Scientist: The target is Protein YobA from Burkholderiaceae: MLCAAALFVAQSAGAHVFPSQREPAAGSTVSAPAQVTITFDGPLEPAFSTLTVTDAAGKPVSAGNASIDAQQPDVISAPLRALAAGHYTVHWVAVASDGHRTHGDYSFDVK

The starting nanobody, numbered sequentially along its chain: QVQLVESGGGLVQAGGSLRLSCAASGFTGEVWRMEWYRQAPGKEREGLAYIGPPGHGTRYADSVKGRFTISRDNAKNTVYLQMNSLKPEDTAVYYCNVVMADEDDYMLEYWGQGTQVTVSA

Predicted starting complex, target first:
Amino acid sequence: MLCAAALFVAQSAGAHVFPSQREPAAGSTVSAPAQVTITFDGPLEPAFSTLTVTDAAGKPVSAGNASIDAQQPDVISAPLRALAAGHYTVHWVAVASDGHRTHGDYSFDVK
Amino acid sequence: QVQLVESGGGLVQAGGSLRLSCAASGFTGEVWRMEWYRQAPGKEREGLAYIGPPGHGTRYADSVKGRFTISRDNAKNTVYLQMNSLKPEDTAVYYCNVVMADEDDYMLEYWGQGTQVTVSA
């Protein structure tokens, strides 16, 4: 059986969007990733949607600005600096295509 | 105090059926999404089925479409997964997931503890 990870895409008819897939996953322990990626359950407004990552001391560890590929409007990613072992927090703000805003954060560990 | 309690797992022969339940309590009237996921040993957790707020419909992963049906009972705040035509490759721990927003549109996410489904050849 092929691994059909995260092919379930929910389209919200309402104003709000939420993460449906996070890489690294919330609460996971992983080898140092080169980026953080969030797939939402609906398309994002690129001008107002943001994604940042901080270390345990609250210091930013992004290597550049978050971006959304126009061909994948529900996916936002941010490149990371080389991460030491430790605890990291992802902070996201999502603005849906009709202007409504949601936000949240989650964490992962690097081994 | 949101609590999710999964039930209905067990051992079943290939071709059989099971119905999973996830009873949710403590919700305070926010927009919310309910989903079923599974994780087999050595594999990543995969999403199987989604049911949104009233009027938003359902979605299914291709691997289970036509065999699994998600539904909910709003009076009991319970989501179900009817699993038909089960195969040994459906063997996994099945998890319920609920997503909602608080009054500030901050995401709240809850997971159940999981229920084991084992499908024998």

Colleague: All structures and binding changes here are computed, with no measurement to confirm them.

Scientist: What does Y to R at position 50, in CDR2, do?

Colleague: It is predicted to stabilize the complex and becomes the current lead. Y50 has no steady contact, while R50 grazes target S20 and D41, and binder R33 gains a hydrogen bond to the target's F18 backbone. The benefit may be indirect, or reflect positive charge near D41.

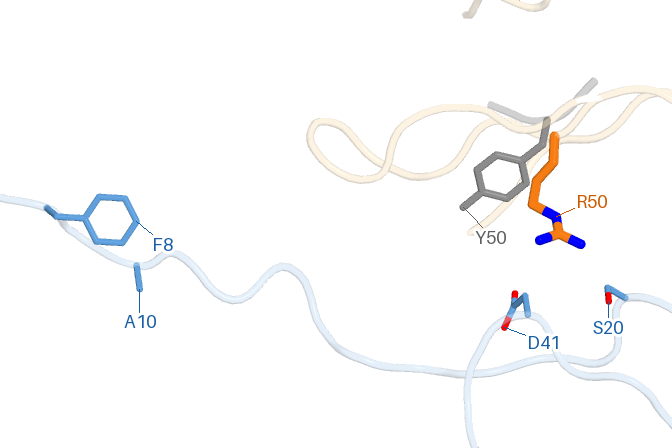
Y to R at position 50 near target S20 and D41, with the old side chain gray, the new one orange and target residues blue. Here and below, any dashes link polar atoms that lie close in one sampled model; the text goes by what most predictions agree on, which may be fewer bonds.

Scientist: How about T to D at position 28, M to R at 107 and E to T at 109?

Colleague: A large predicted loss, with no reliable binding pose. In CDR3, M107 lies against target F18, P19 and W92, and E109 pairs with target R22. Putting positive charge there while removing the acid may be costly, though no swap is isolated.

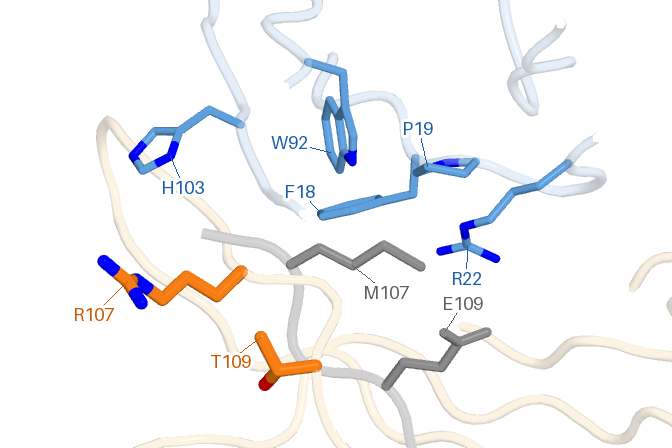
M to R at 107 and E to T at 109, with target F18, P19, R22 and W92.

Scientist: And R to K at position 50, D to N at 105 and Y to Q at 106?

Colleague: That mutant is predicted to destabilize the complex. K50 bonds to the target's S20 backbone, and N105 trades a hydrogen bond with target H16 for one with the R101 backbone. Q106 keeps target H103 but loses the tyrosine's contacts with target G104 and D105, which may contribute.

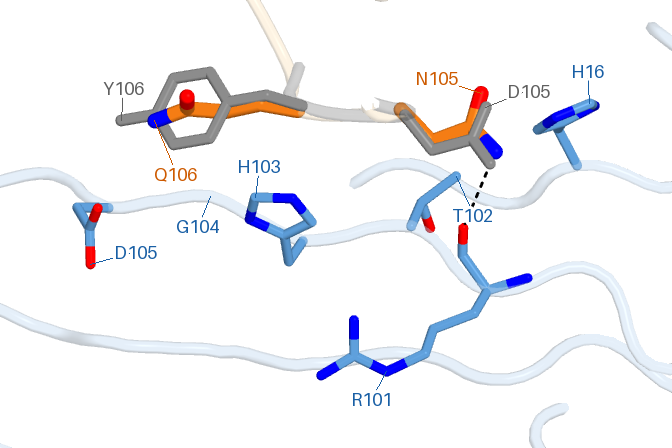
D to N at 105 and Y to Q at 106, with target H16 and R101 through D105.

Scientist: What about M to Q at position 107 alone?

Colleague: The prediction is a loss. Glutamine keeps the backbone bond to target H103 and still meets F18 and W92, but loses P19. A polar amide probably suits this nonpolar patch less well than methionine.

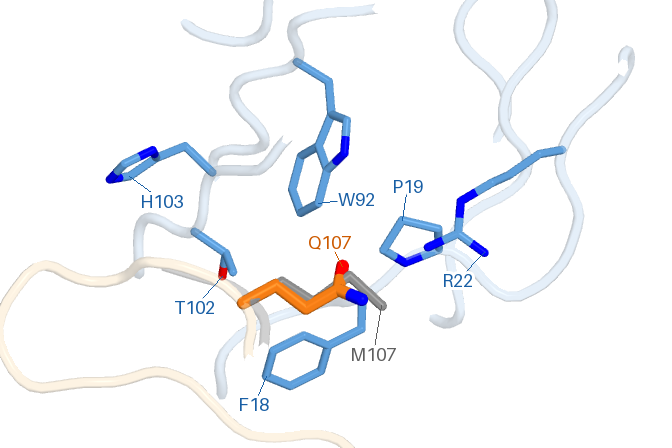
M to Q at 107, with target F18, P19, W92 and H103.

Scientist: Suppose we take R to H at position 50, V to Y at 99 and E to D at 109?

Colleague: Together they are predicted to destabilize the complex greatly. H50 rests on target S20, Y99 reaches P19 as well as F18, and D109 keeps the R22 salt bridge. But the pose shifts, and binder R33 loses its bonds to the target's F18 and P19 backbone. Tyrosine's bulk could be responsible.

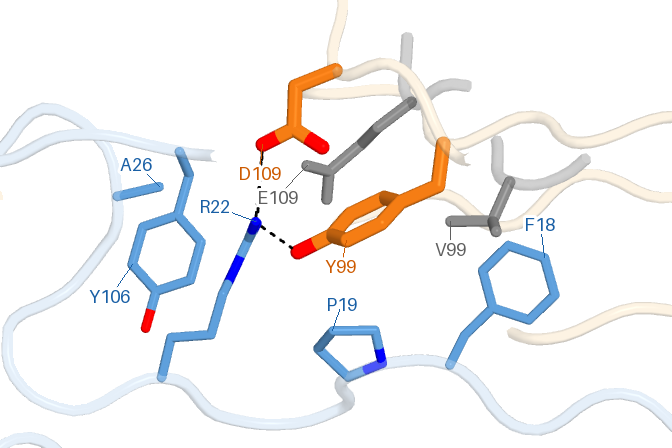
V to Y at 99 and E to D at 109, with target F18, P19 and R22.

Scientist: What comes of D to N at position 104, D to G at 105 and M to K at 107?

Colleague: A heavy predicted loss, and the binder's placement becomes uncertain. All three original residues bond to target H103 through their backbones. Removing acids and bringing lysine near target R22 may be unfavorable, but the causes can't be separated.

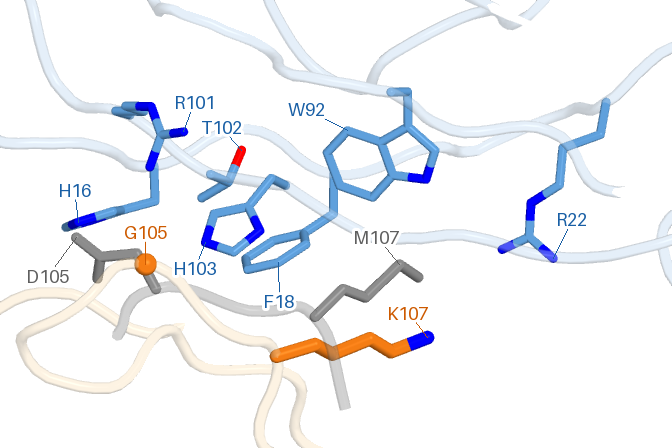
D to G at 105 and M to K at 107, with target H16, F18, R22, W92 and H103.

Scientist: And M to Y at position 107?

Colleague: It is predicted to destabilize the complex. Tyrosine keeps methionine's contacts with target F18, P19, W92 and H103, so those don't explain it. Binder D105 moves from target T102 to R101, perhaps as the loop accommodates the rigid ring.

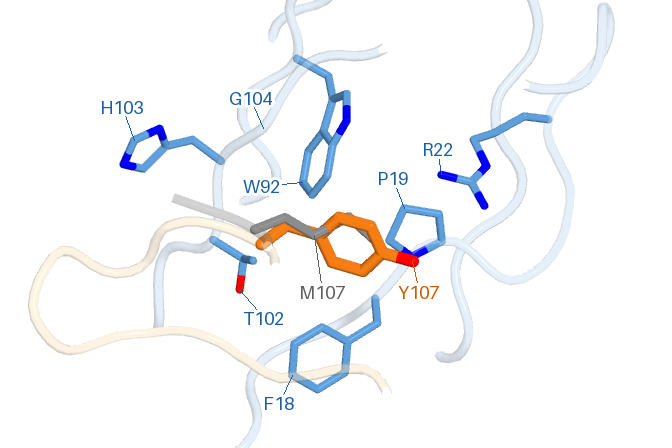
M to Y at 107, with target F18, P19, W92 and H103.

Scientist: How do R to I at position 50, A to Y at 101 and D to K at 104 fare?

Colleague: Predicted stability is about unchanged, so the current lead stays. I50 has no steady contact and binder R33 loses its bond to target F18, while Y101 adds target H16 to its F18 packing. These effects may cancel. K104 preserves the backbone bond to target H103 despite the reversed charge.

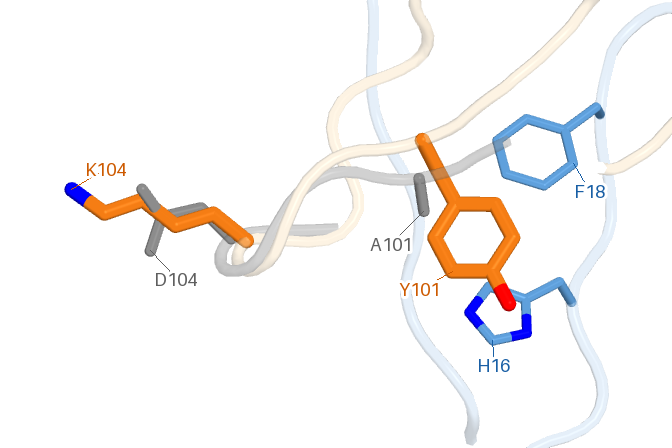
A to Y at 101 and D to K at 104, with target H16 and F18.

Scientist: What about A to I at position 101, Y to N at 106 and M to N at 107?

Colleague: The predicted loss is large, and no dependable pose emerges. The original residues cover target F18, P19, W92, H103 and G104. Short, polar asparagines probably cannot replace that packing, though isoleucine may contribute too.

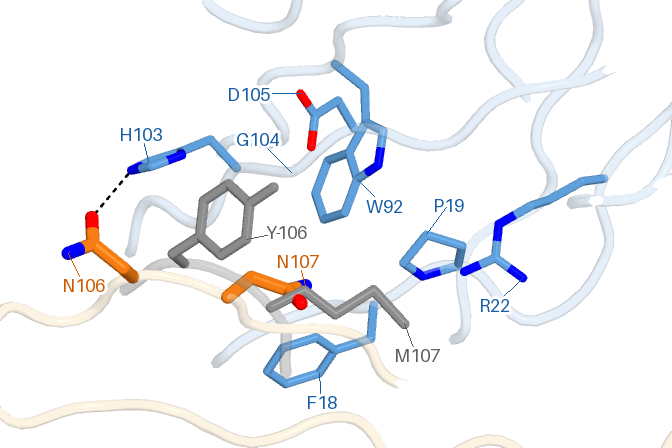
Y to N at 106 and M to N at 107, with target F18, P19, W92, H103 and G104.

Scientist: And M to E at position 107?

Colleague: That is a predicted loss. Glutamate keeps target F18, W92 and H103 and forms a salt bridge with R22, but it loses P19, and binder E109 gives up R22. The bridge merely changes hands, which probably fails to repay the lost packing.

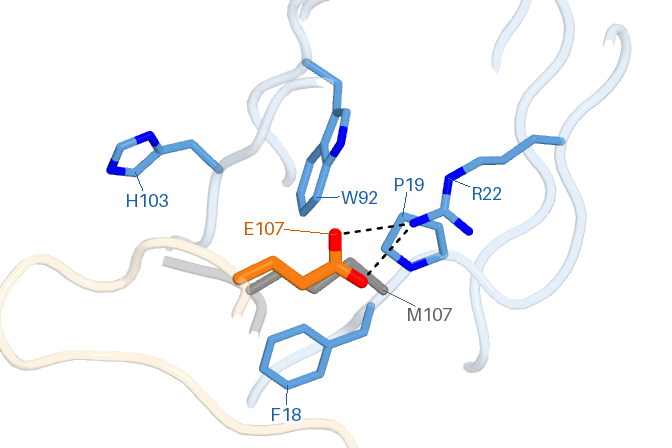
M to E at 107, with target F18, P19, R22 and W92.

Scientist: What if G to V at position 29 and V to T at 99 join M to E at 107?

Colleague: This mutant is predicted to stabilize the complex and becomes the current lead. V29 makes no steady contact, T99 stays on target F18, and E107 again takes over R22. Binder D105 leaves target H16 and T102 for a salt bridge with R101, and binder H56 meets target A15. Since E107 alone is a predicted loss, the gain seems to need one or both companions.

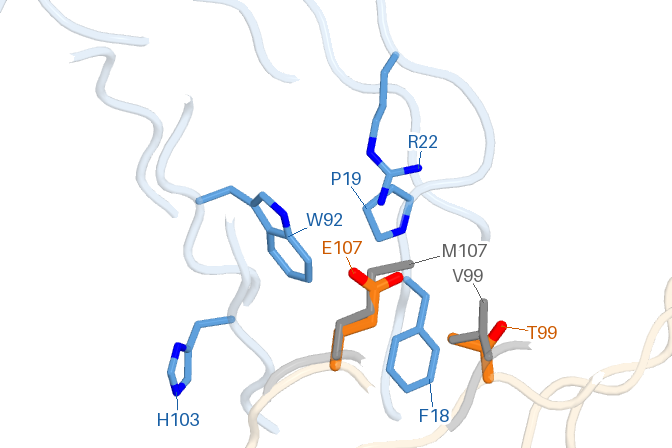
M to E at 107 and V to T at 99, with target F18, P19, R22 and W92.

Scientist: How about R to L at position 50, D to E at 105 and Y to W at 106?

Colleague: They are predicted to destabilize the complex sharply. L50 loses the light touch on target S20 and D41, and E105 keeps the R101 bridge. W106 still covers target H103 and G104, but bonds to H103 instead of target D105. These modest changes don't explain so large a drop.

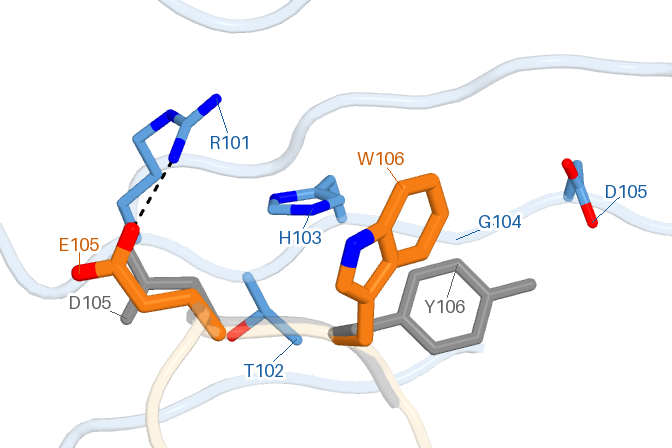
D to E at 105 and Y to W at 106, with target R101 through D105.

Scientist: And Y to S at position 106?

Colleague: A predicted loss. Tyrosine lies across target H103 and G104 and bonds to target D105, whereas serine only brushes H103. The ring apparently supplies both packing and the reach its hydroxyl needs.

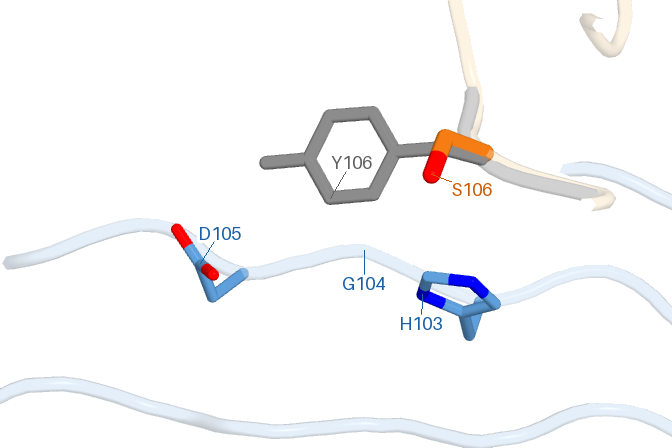
Y to S at 106, with target H103, G104 and D105.

Scientist: What does R to K at position 50 do by itself?

Colleague: It is predicted to destabilize the complex, despite a new hydrogen bond to the target's S20 backbone. Charge alone seems insufficient. Arginine's broader tip may fit better beside target S20 and D41, but the contacts don't settle it.

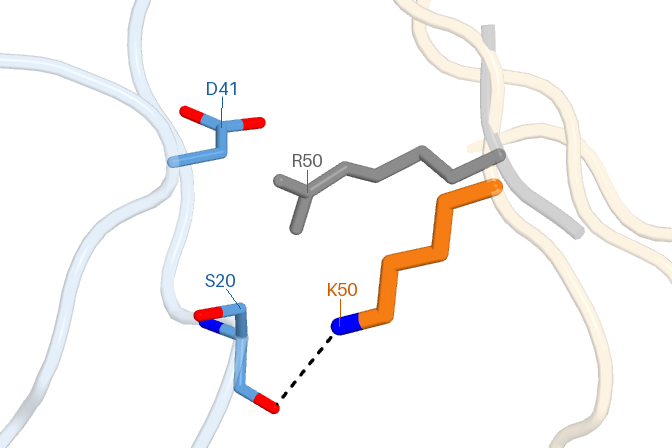
R to K at 50, with target S20 and D41.

Scientist: And D to S at position 104?

Colleague: The prediction is essentially neutral, and the current lead stands. Both residues bond to target H103 through their backbone, so the side chain probably matters little.

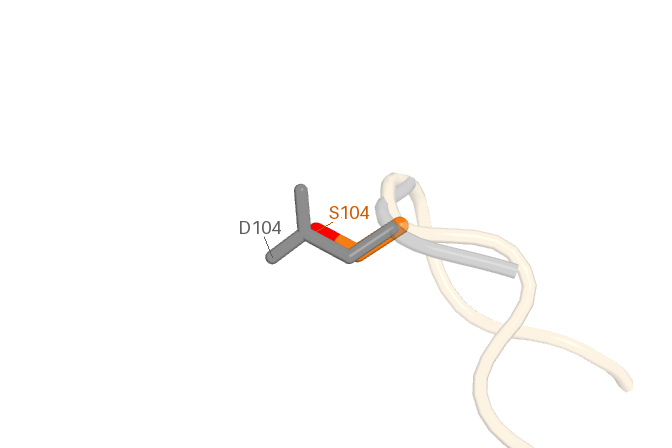
D to S at 104, with no target residue close enough to draw.

Scientist: What about V to D at position 31, P to G at 53 and D to G at 105?

Colleague: A predicted gain makes this the current lead. Position 31, in CDR1, has no steady contact either way, and G53 drops proline's faint touch on target A13 and G14. G105 gives up the target R101 bridge but keeps its backbone bond to H103. Binder H56 leaves target A15, packs against D41 and bonds to the H16 and D41 backbones. A more flexible CDR2 might allow that, though no single swap can be credited.

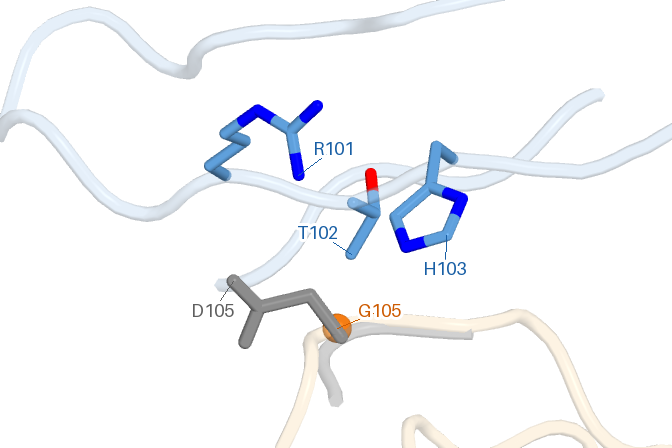
D to G at 105, with target R101, T102 and H103.

Scientist: And P to A at position 54?

Colleague: That swap is predicted to destabilize the complex. Proline only skims target A13 through A15, and alanine S12 and A13, yet binder H56 loses its hold on target H16 and D41. This proline probably shapes the loop that positions H56.

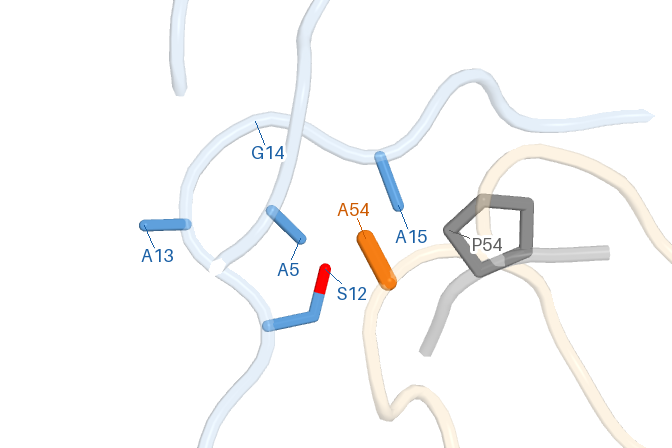
P to A at 54, with target S12 through A15.

Scientist: How do P to I at position 54, A to N at 101 and E to N at 107 do?

Colleague: They bring a large predicted loss, without a trustworthy pose. The mutant removes that proline, puts an amide beside target F18 and discards the acid paired with target R22. Any of these could contribute.

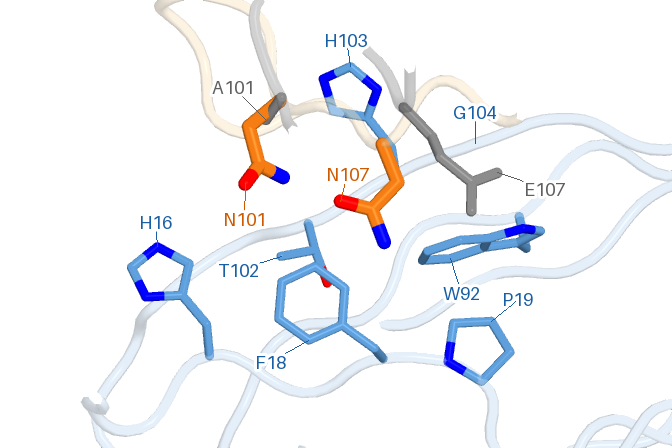
A to N at 101 and E to N at 107, with target H16, F18, W92 and H103.

Scientist: And R to Y at position 50, G to D at 105 and L to V at 108?

Colleague: The complex is predicted to be strongly destabilized. Y50 packs against target S20 and D41, D105 touches R101 without a salt bridge, and position 108 stays out of contact. Binder H56 abandons target H16 and D41 for V17, possibly because tyrosine crowds the area around D41.

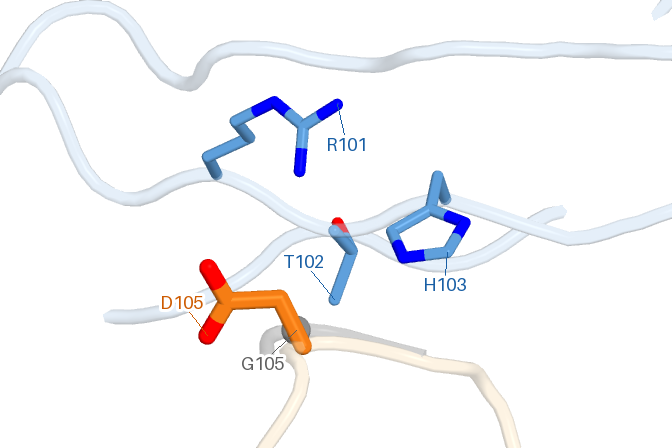
G to D at 105, with target R101, T102 and H103.

Scientist: Which design comes out best overall?

Colleague: The current lead, carrying V29, D31, R50, G53, T99, G105 and E107. It has a confidently modelled interface and is predicted to be far more stabilizing than the start: QVQLVESGGGLVQAGGSLRLSCAASGFTVEDWRMEWYRQAPGKEREGLARIGGPGHGTRYADSVKGRFTISRDNAKNTVYLQMNSLKPEDTAVYYCNVTMADEDGYELEYWGQGTQVTVSA

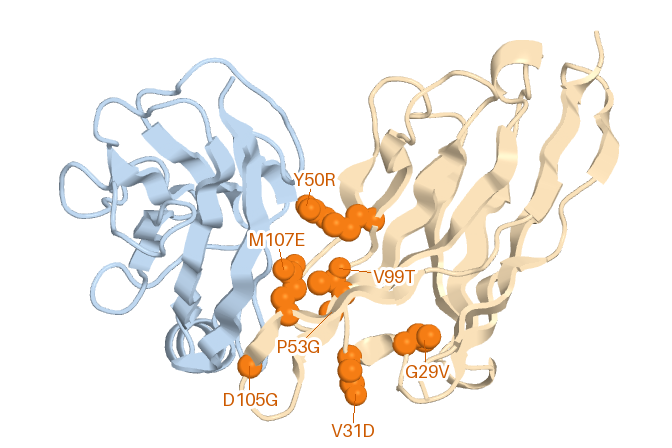
The final complex, with the target pale blue, the binder pale orange and side chains that differ from the start as orange spheres.

Scientist: So what does this target want from a binder?

Colleague: The predictions favor a CDR3 whose backbone at 104, 105 and 107 bonds to target H103, with tyrosine at 106 reaching target D105. Target F18 is surrounded by binder W32, R33, T99 and A101. R33 also binds the target's F18 and P19 backbone and pairs with D41. In CDR2 they favor arginine at 50, and proline at 54 apparently holding H56 against target H16 and D41.

Position 107 does best with an unbranched, flexible side chain against target F18 and W92: methionine, or glutamate paired with R22 when its companion swaps are present. Position 104 is tolerant, and 105 can be glycine. The predictions argue against shrinking Y106, replacing P54 or using lysine at 50. On weaker evidence from combined swaps, they also disfavor bulk at 99 and positive charge or asparagine at 107.